# Exploring a minibinder's interface with a cupin

The target is a cupin from Actinomycetota.

Target sequence: MQPFTAFTDLTNEMAIPTDGTLSRVLFRDERIRVVGFAFDVDQELTEHTAASAAVIQVVSGRLRLTLGGESIDLGPTGWVYMAPGLPHSVVAAEPTVMLLTMLPARTETA

Starting binder: SKEAEEAQKAIEKKYEELKAQGLSPKEIKTKLMMFAIENIDNPAIPAQLTDDSKNGKIKVYVYGQ

Modelled complex:
Amino acid sequence: MQPFTAFTDLTNEMAIPTDGTLSRVLFRDERIRVVGFAFDVDQELTEHTAASAAVIQVVSGRLRLTLGGESIDLGPTGWVYMAPGLPHSVVAAEPTVMLLTMLPARTETA
Amino acid sequence: SKEAEEAQKAIEKKYEELKAQGLSPKEIKTKLMMFAIENIDNPAIPAQLTDDSKNGKIKVYVYGQ
């Protein structure tokens, strides 16, 4: 409808649940899906793969990521690209707001 | 809303399917979250999973706001 979507402060869009993880699709079209995640401390997404390529950014807080068996710590201003099929996991070292931008694969039927 | 209720039911159905596979609560939470972000098409319907794995369960809420 509008030719743009904007969030001037993503932390205002994402309340961190006590002992929980929240996700919210912030934007999608046929080319991208943008998801906000809010993790309380020690919340995790265990190792998994996805068919879409994805970018992870931290809005506030701090994550420990495992990416293809290698671990990194990611805080604000950090940026990670993950190719489709890369095994990865996420653990929140503190209450964290994470931005996930998914880039759907162009072909993937059958 | 009806859309939020349908999304909640779909996630709960997926949860029962994942439990039947014998996955750990943390694995189930991860797969449910991925299912939710791939299958809820309305940006106004946030999904929250409360990780109560210390008590052996996961609570699932889909908000209609």

All structures and mutation effects here come from computational prediction, not measurement.

## The second helix and the following loop

What happens when the starting binder takes Met33→Gln in its second helix and Gln48→Trp in its strand?

Prediction: The mutant ranks about the same and is set aside. Both positions lose contact with target Leu22, but Gln33 gains a hydrogen bond to target Ser23, which may compensate.

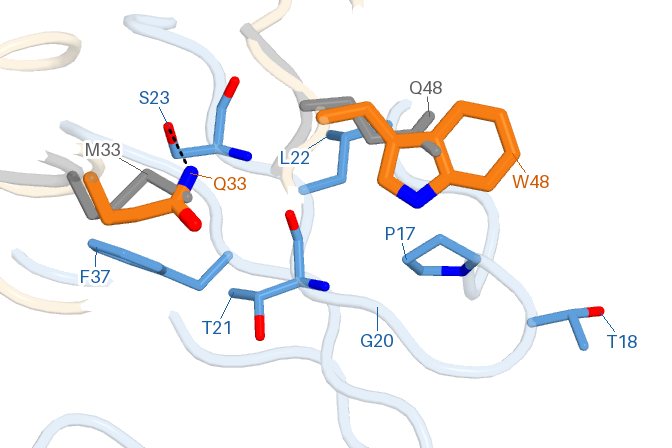
Met33→Gln and Gln48→Trp near target Pro17, Leu22 and Ser23, with old side chains gray, new ones orange and target residues blue. Throughout, dashed lines are the polar contacts of just the one model drawn; some don't hold up in repeat predictions, and the text doesn't count them.

How does the binder fare with Lys29→Tyr, Thr30→Trp and Met34→Gly in the helix, plus Asp41→Trp in the loop?

Prediction: It ranks far worse. The original residues hydrogen-bond to target Gln43 and Thr46, rest against His48 and pair with Arg33. The mutant cannot be placed reliably, so its contacts offer no explanation.

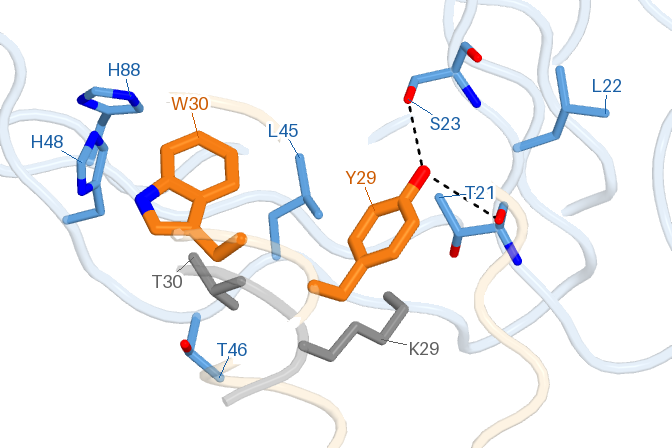
Thr30→Trp and Lys29→Tyr near target Thr21, Thr46 and His48.

What about Ile37→Thr in the helix with Pro43→Asp in the loop?

Prediction: The pair is predicted to be harmful. Binder Ile37 lies against target Val35 and Phe37, with a backbone hydrogen bond to Arg33. Threonine keeps only Val35, perhaps being too small and polar for this patch. Binder position 43 stays peripheral.

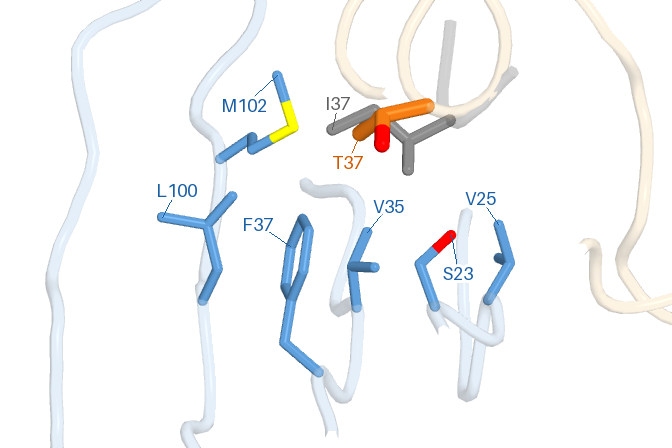
Ile37→Thr beside target Val35 and Phe37.

Does Asp41→Glu alone, which lengthens a loop side chain by one carbon, matter?

Prediction: Predicted affinity rises, making this the best design so far. Glutamate keeps the salt bridge to target Arg33 and adds one to Arg28, suggesting that reach helps. Elsewhere, binder Asp51 gains a hydrogen bond to target Gln43, while binder Lys29 loses those to target Thr21 and Glu44.

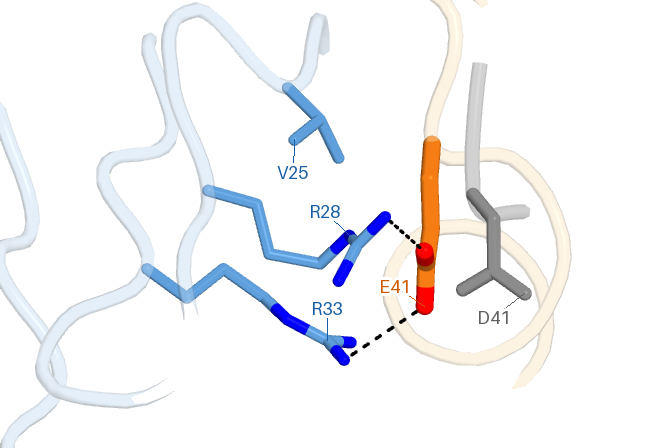
Asp41→Glu with target Arg28 and Arg33.

## Across the helix, loop and strand

With Glu41 carried forward, what do Met33→Thr and Gln48→Trp do?

Prediction: They are predicted to destabilize the complex. Threonine still meets target Phe37 and Leu45 but no longer reaches Thr21, Leu22 or Ser23. Since binder Trp48 is tolerated alongside Gln33, the short threonine is the likelier cause.

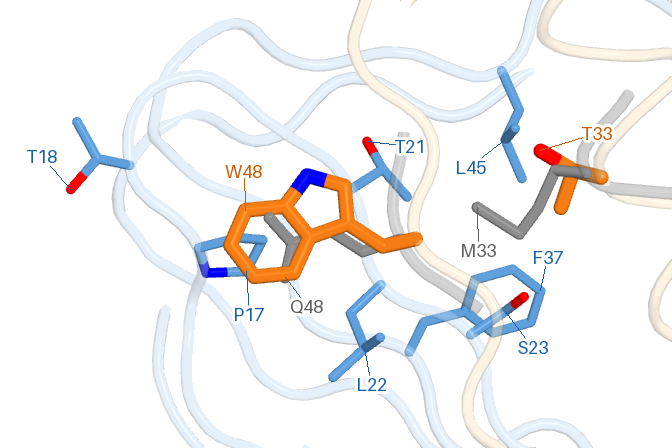
Met33→Thr and Gln48→Trp near target Pro17, Phe37 and Leu45.

What if the helix takes Lys26→Gln and Thr30→Leu while the strand takes Ala47→Leu and Asp51→Ser?

Prediction: The mutant ranks worse. Gln26 gives up the salt bridge to target Glu44, Leu30 the hydrogen bonds to target Thr46, and Ser51 those to target Asp19 and Gln43. Any of these polar losses could contribute.

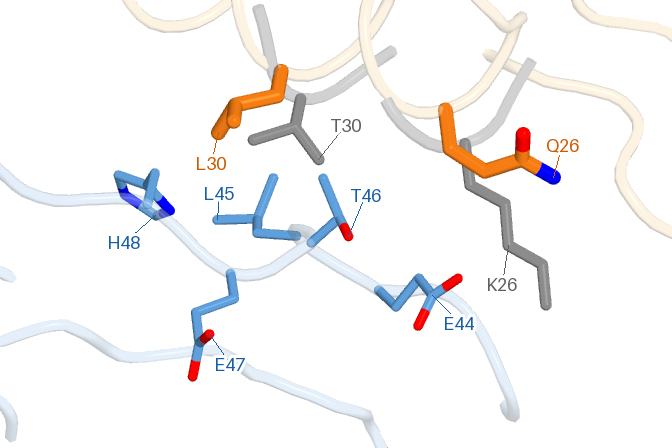
Thr30→Leu and Lys26→Gln near target Glu44, Thr46 and His48.

How do Glu38→Gly and Glu41→Pro fare where helix turns into loop?

Prediction: Computed affinity falls. Proline still touches target Arg28 but cannot form salt bridges with it or Arg33. Binder position 38 only grazes the target, though glycine might loosen the helix.

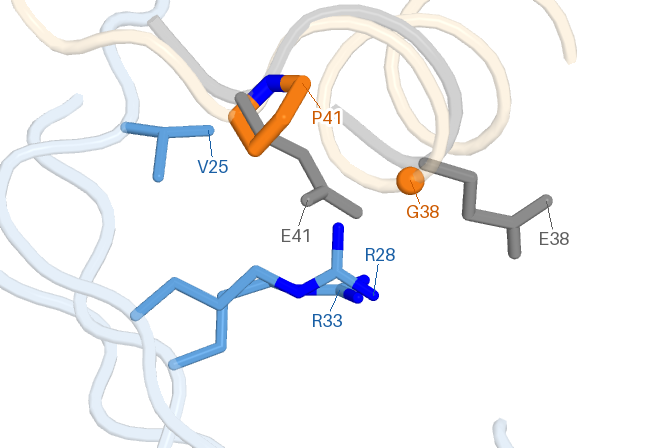
Glu41→Pro and Glu38→Gly beside target Arg28 and Arg33.

What follows from a charge reversal, Glu41→Lys, together with Ala47→Val in the strand?

Prediction: The pair is predicted to be harmless, but is not kept. The salt bridges to target Arg28 and Arg33 vanish, so they appear dispensable here. Val47 preserves the backbone bond to target Ser23, and binder Pro43 settles against target Val25, possibly offsetting the loss.

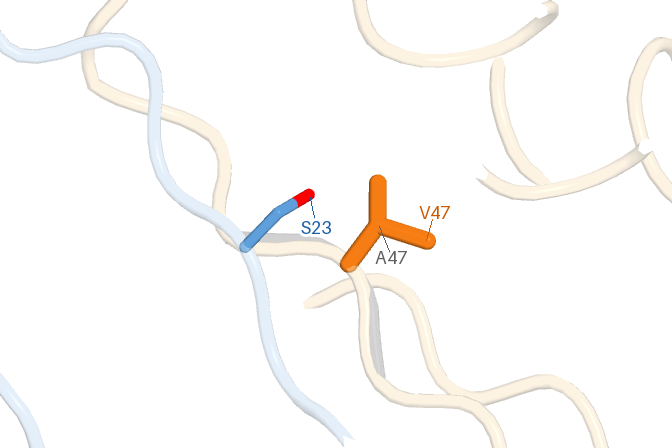
Ala47→Val next to target Ser23.

And Met34→His in the helix, with Ile40→Val in the loop?

Prediction: Predicted affinity falls sharply. Met34 lies against target Phe37, Leu45 and His48, whereas histidine finds no lasting contact. Binder Glu41 also loses its bridge to target Arg33. Binder position 40 is marginal either way, so the lost methionine packing seems the likelier cause.

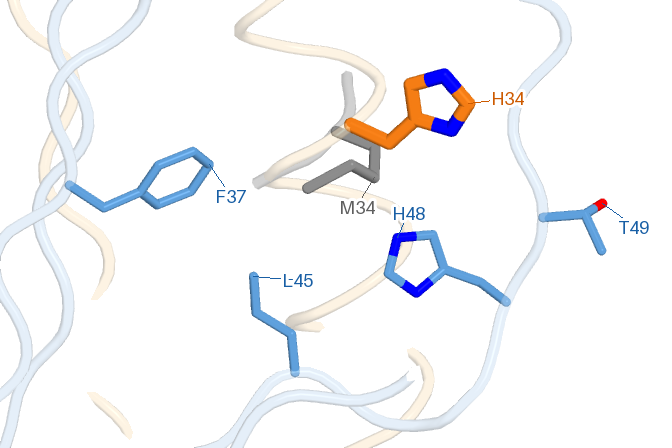
Met34→His near target Phe37, Leu45 and His48.

## The strand and the loop leading into it

What does Ala47→Val do when paired with another strand mutation, Thr50→Ile?

Prediction: This mutant ranks better and becomes the best design so far. Thr50 only skims the target, but Ile50 rests on target Pro17, which binder Gln48 releases. Val47 keeps the backbone bond to target Ser23. Nonpolar packing and valine's preference for strands may both contribute.

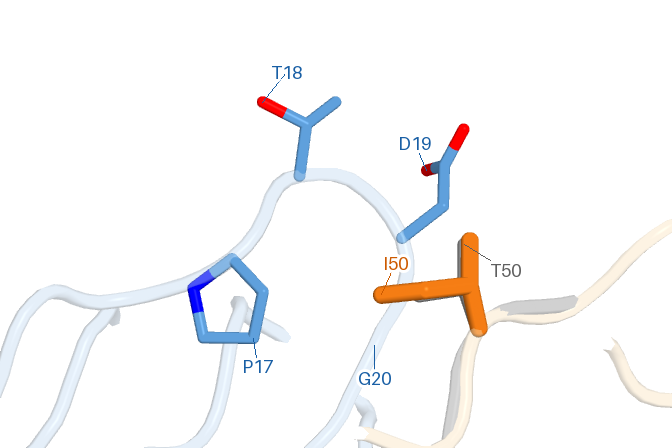
Thr50→Ile beside target Pro17, Thr18 and Asp19.

Building on that, what comes of Asn42→Asp and Ala44→Arg in the loop, with Pro46→Val and Gln48→Met in the strand?

Prediction: They are predicted to stabilize the complex, and all are kept. Met48 spans target Pro17 and Leu22, where glutamine meets only Leu22, plausibly a better nonpolar match. Val46 retains proline's contacts with target Leu22 and Arg24, and binder Gln65 now touches that arginine. Neither new loop residue makes lasting contact.

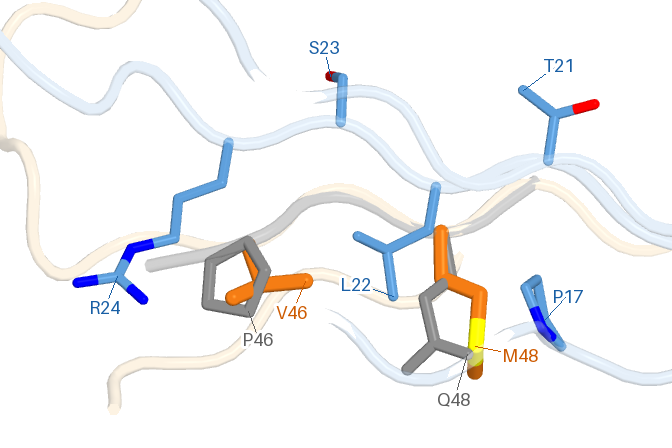
Pro46→Val and Gln48→Met along target Pro17, Leu22 and Arg24.

## The helix face and its neighbours

Does reversing a helix charge with Glu27→Lys make a difference?

Prediction: Modelled affinity is about unchanged, and the mutation is dropped. Either side chain merely brushes target Thr46, so charge here probably matters little.

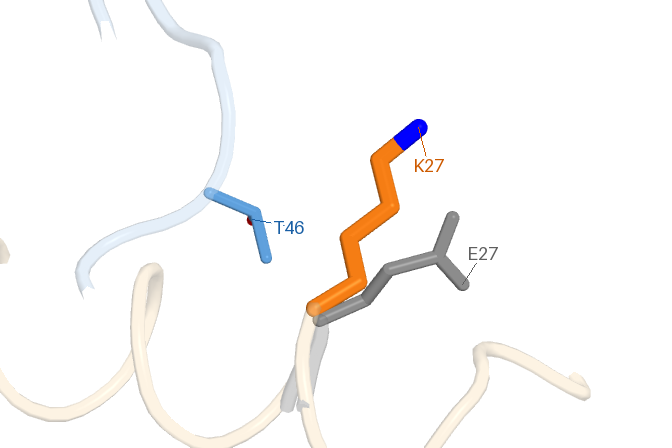
Glu27→Lys near target Thr46.

What about Lys29→Arg in the helix with Ile40→Val in the loop?

Prediction: The ranking holds level, and neither is kept. Arginine lacks lysine's hydrogen bond to target Gln43, suggesting that this bond is expendable. Val40 remains peripheral, and its tolerance here strengthens the earlier suspicion of His34.

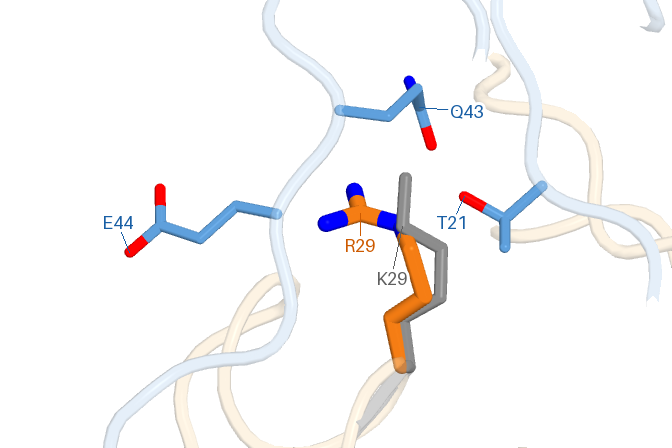
Lys29→Arg near target Thr21, Gln43 and Glu44.

How does the binder respond to Met34→Gln and the strand reversion Val47→Ala?

Prediction: They are predicted to be harmless, leaving the best design so far unchanged. Glutamine trades packing against target Leu45 and His48 for a hydrogen bond to the backbone of Thr49, perhaps an even exchange. Alanine maintains the backbone bond to target Ser23.

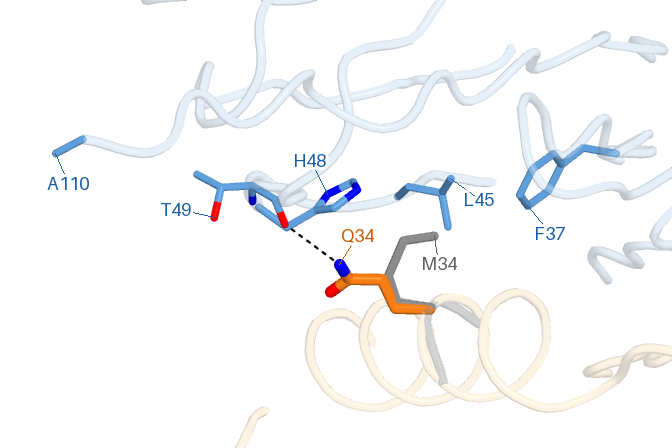
Met34→Gln near target Leu45, His48 and Thr49.

What if Met33→Gln returns, now with Leu49→Asn in the strand?

Prediction: The mutant ranks far worse. Gln33 hydrogen-bonds to target Thr21 and Ser23 but packs less widely than methionine, while Asn49 keeps the backbone bond to target Thr21. The contacts hardly explain so large a drop. Glutamine's earlier tolerance points toward asparagine, a poor strand former, or toward the combined loss of nonpolar side chains.

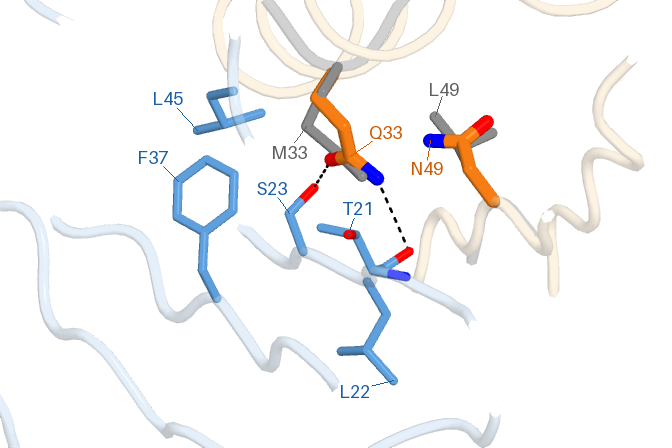
Met33→Gln and Leu49→Asn near target Thr21, Ser23 and Phe37.

Where do Met34→Ser and Ile37→Phe in the helix, plus Val47→Ile and Asp51→Glu in the strand, lead?

Prediction: Expected affinity falls steeply. The new phenylalanine adds contact with target Met102, and Ile47 keeps its backbone bond. However, Ser34 scarcely reaches target His48, and Glu51 loses the hydrogen bonds to target Asp19 and Gln43. Those losses, or aromatic crowding, may outweigh the gain.

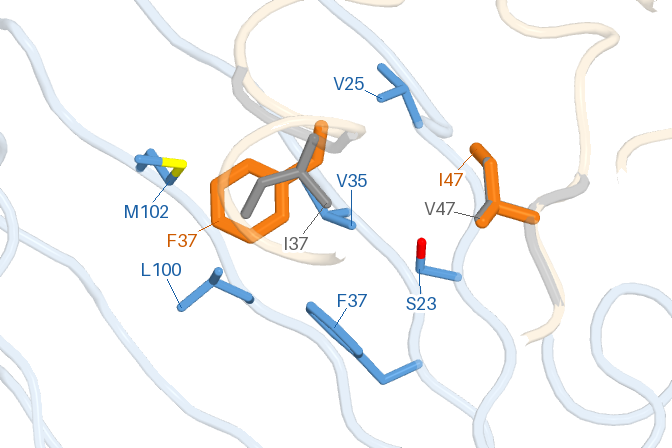
Binder Ile37→Phe and Val47→Ile near target Ser23, Val35 and Met102.

What is the effect of Lys26→Met, Glu27→Thr and Lys29→His in the helix, with Asp51→His in the strand?

Prediction: The set is predicted to be very harmful. Met26 touches target Glu44 without a salt bridge, and neither histidine keeps its predecessor's hydrogen bond to target Gln43. New bonds from His29 to target Thr21 and Glu44 apparently fail to compensate.

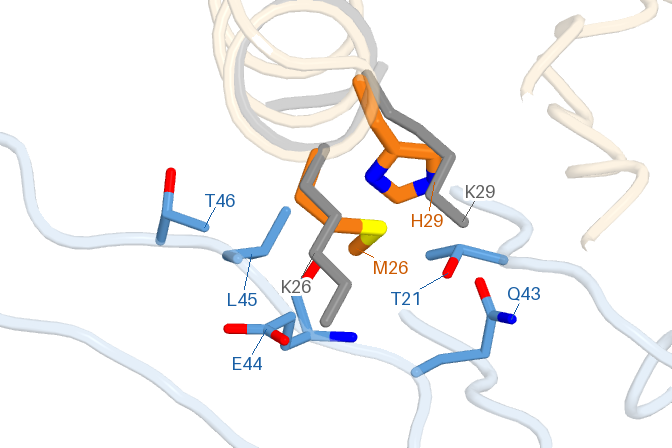
Lys29→His and Lys26→Met near target Thr21, Gln43 and Glu44.

How about Pro25→Leu early in the helix and Pro43→Ser in the loop?

Prediction: The pair is predicted to be helpful and is kept. Ser43 exchanges proline's contact with target Val25 for one with Leu26 and a backbone hydrogen bond to Arg24. The backbone of binder Ile40 also bonds to target Arg33, suggesting a better-seated loop. Binder position 25 makes no lasting contact, though it could act indirectly.

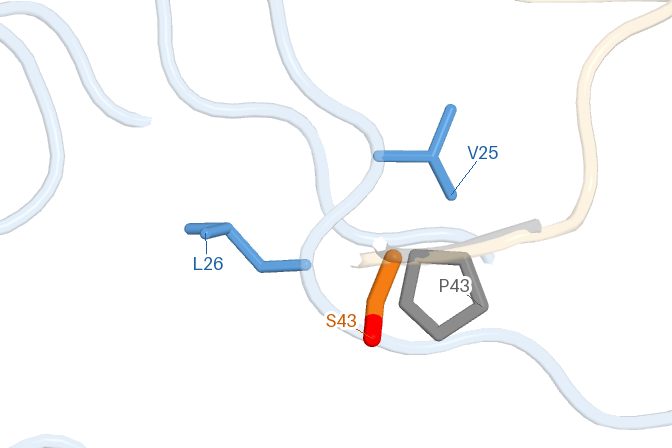
Pro43→Ser beside target Val25 and Leu26.

## The whole interface

The overall best design ranks far better than the start. It carries Pro25→Leu, Asp41→Glu, Asn42→Asp, Pro43→Ser, Ala44→Arg, Pro46→Val, Ala47→Val, Gln48→Met and Thr50→Ile.

Final binder: SKEAEEAQKAIEKKYEELKAQGLSLKEIKTKLMMFAIENIEDSRIVVMLIDDSKNGKIKVYVYGQ

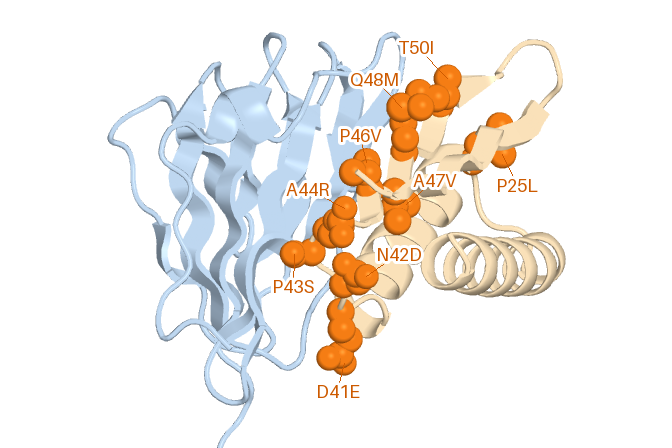
The final complex, with the target pale blue, the binder pale orange and side chains that differ from the start as orange spheres.

The predictions favor a helix with sizeable nonpolar side chains: Met33 over target Thr21 to Ser23, Phe37 and Leu45, Met34 against target His48, and Ile37 on target Val35 and Phe37. Glutamine can be tolerated at binder position 33 or 34, depending on accompanying mutations. Nearby, they favor Lys26 pairing with target Glu44 and Thr30 hydrogen-bonding to target Thr46.

Along the strand, they favor backbone bonds from binder positions 47, 49 and 51 to target Ser23, Thr21 and Asp19, with nonpolar side chains from 46 to 50 and Asp51 reaching target Gln43. In the loop, they favor Ser43, tested only alongside Leu25, and glutamate over aspartate at 41, facing target Arg28 and Arg33. That glutamate is the only gain traced to a single mutation.

The predictions disfavor combinations that put short side chains at binder positions 33, 34 or 37, histidine at 34, proline at 41 or asparagine at 49, or that strip the polar contacts of Lys26, Thr30 and Asp51.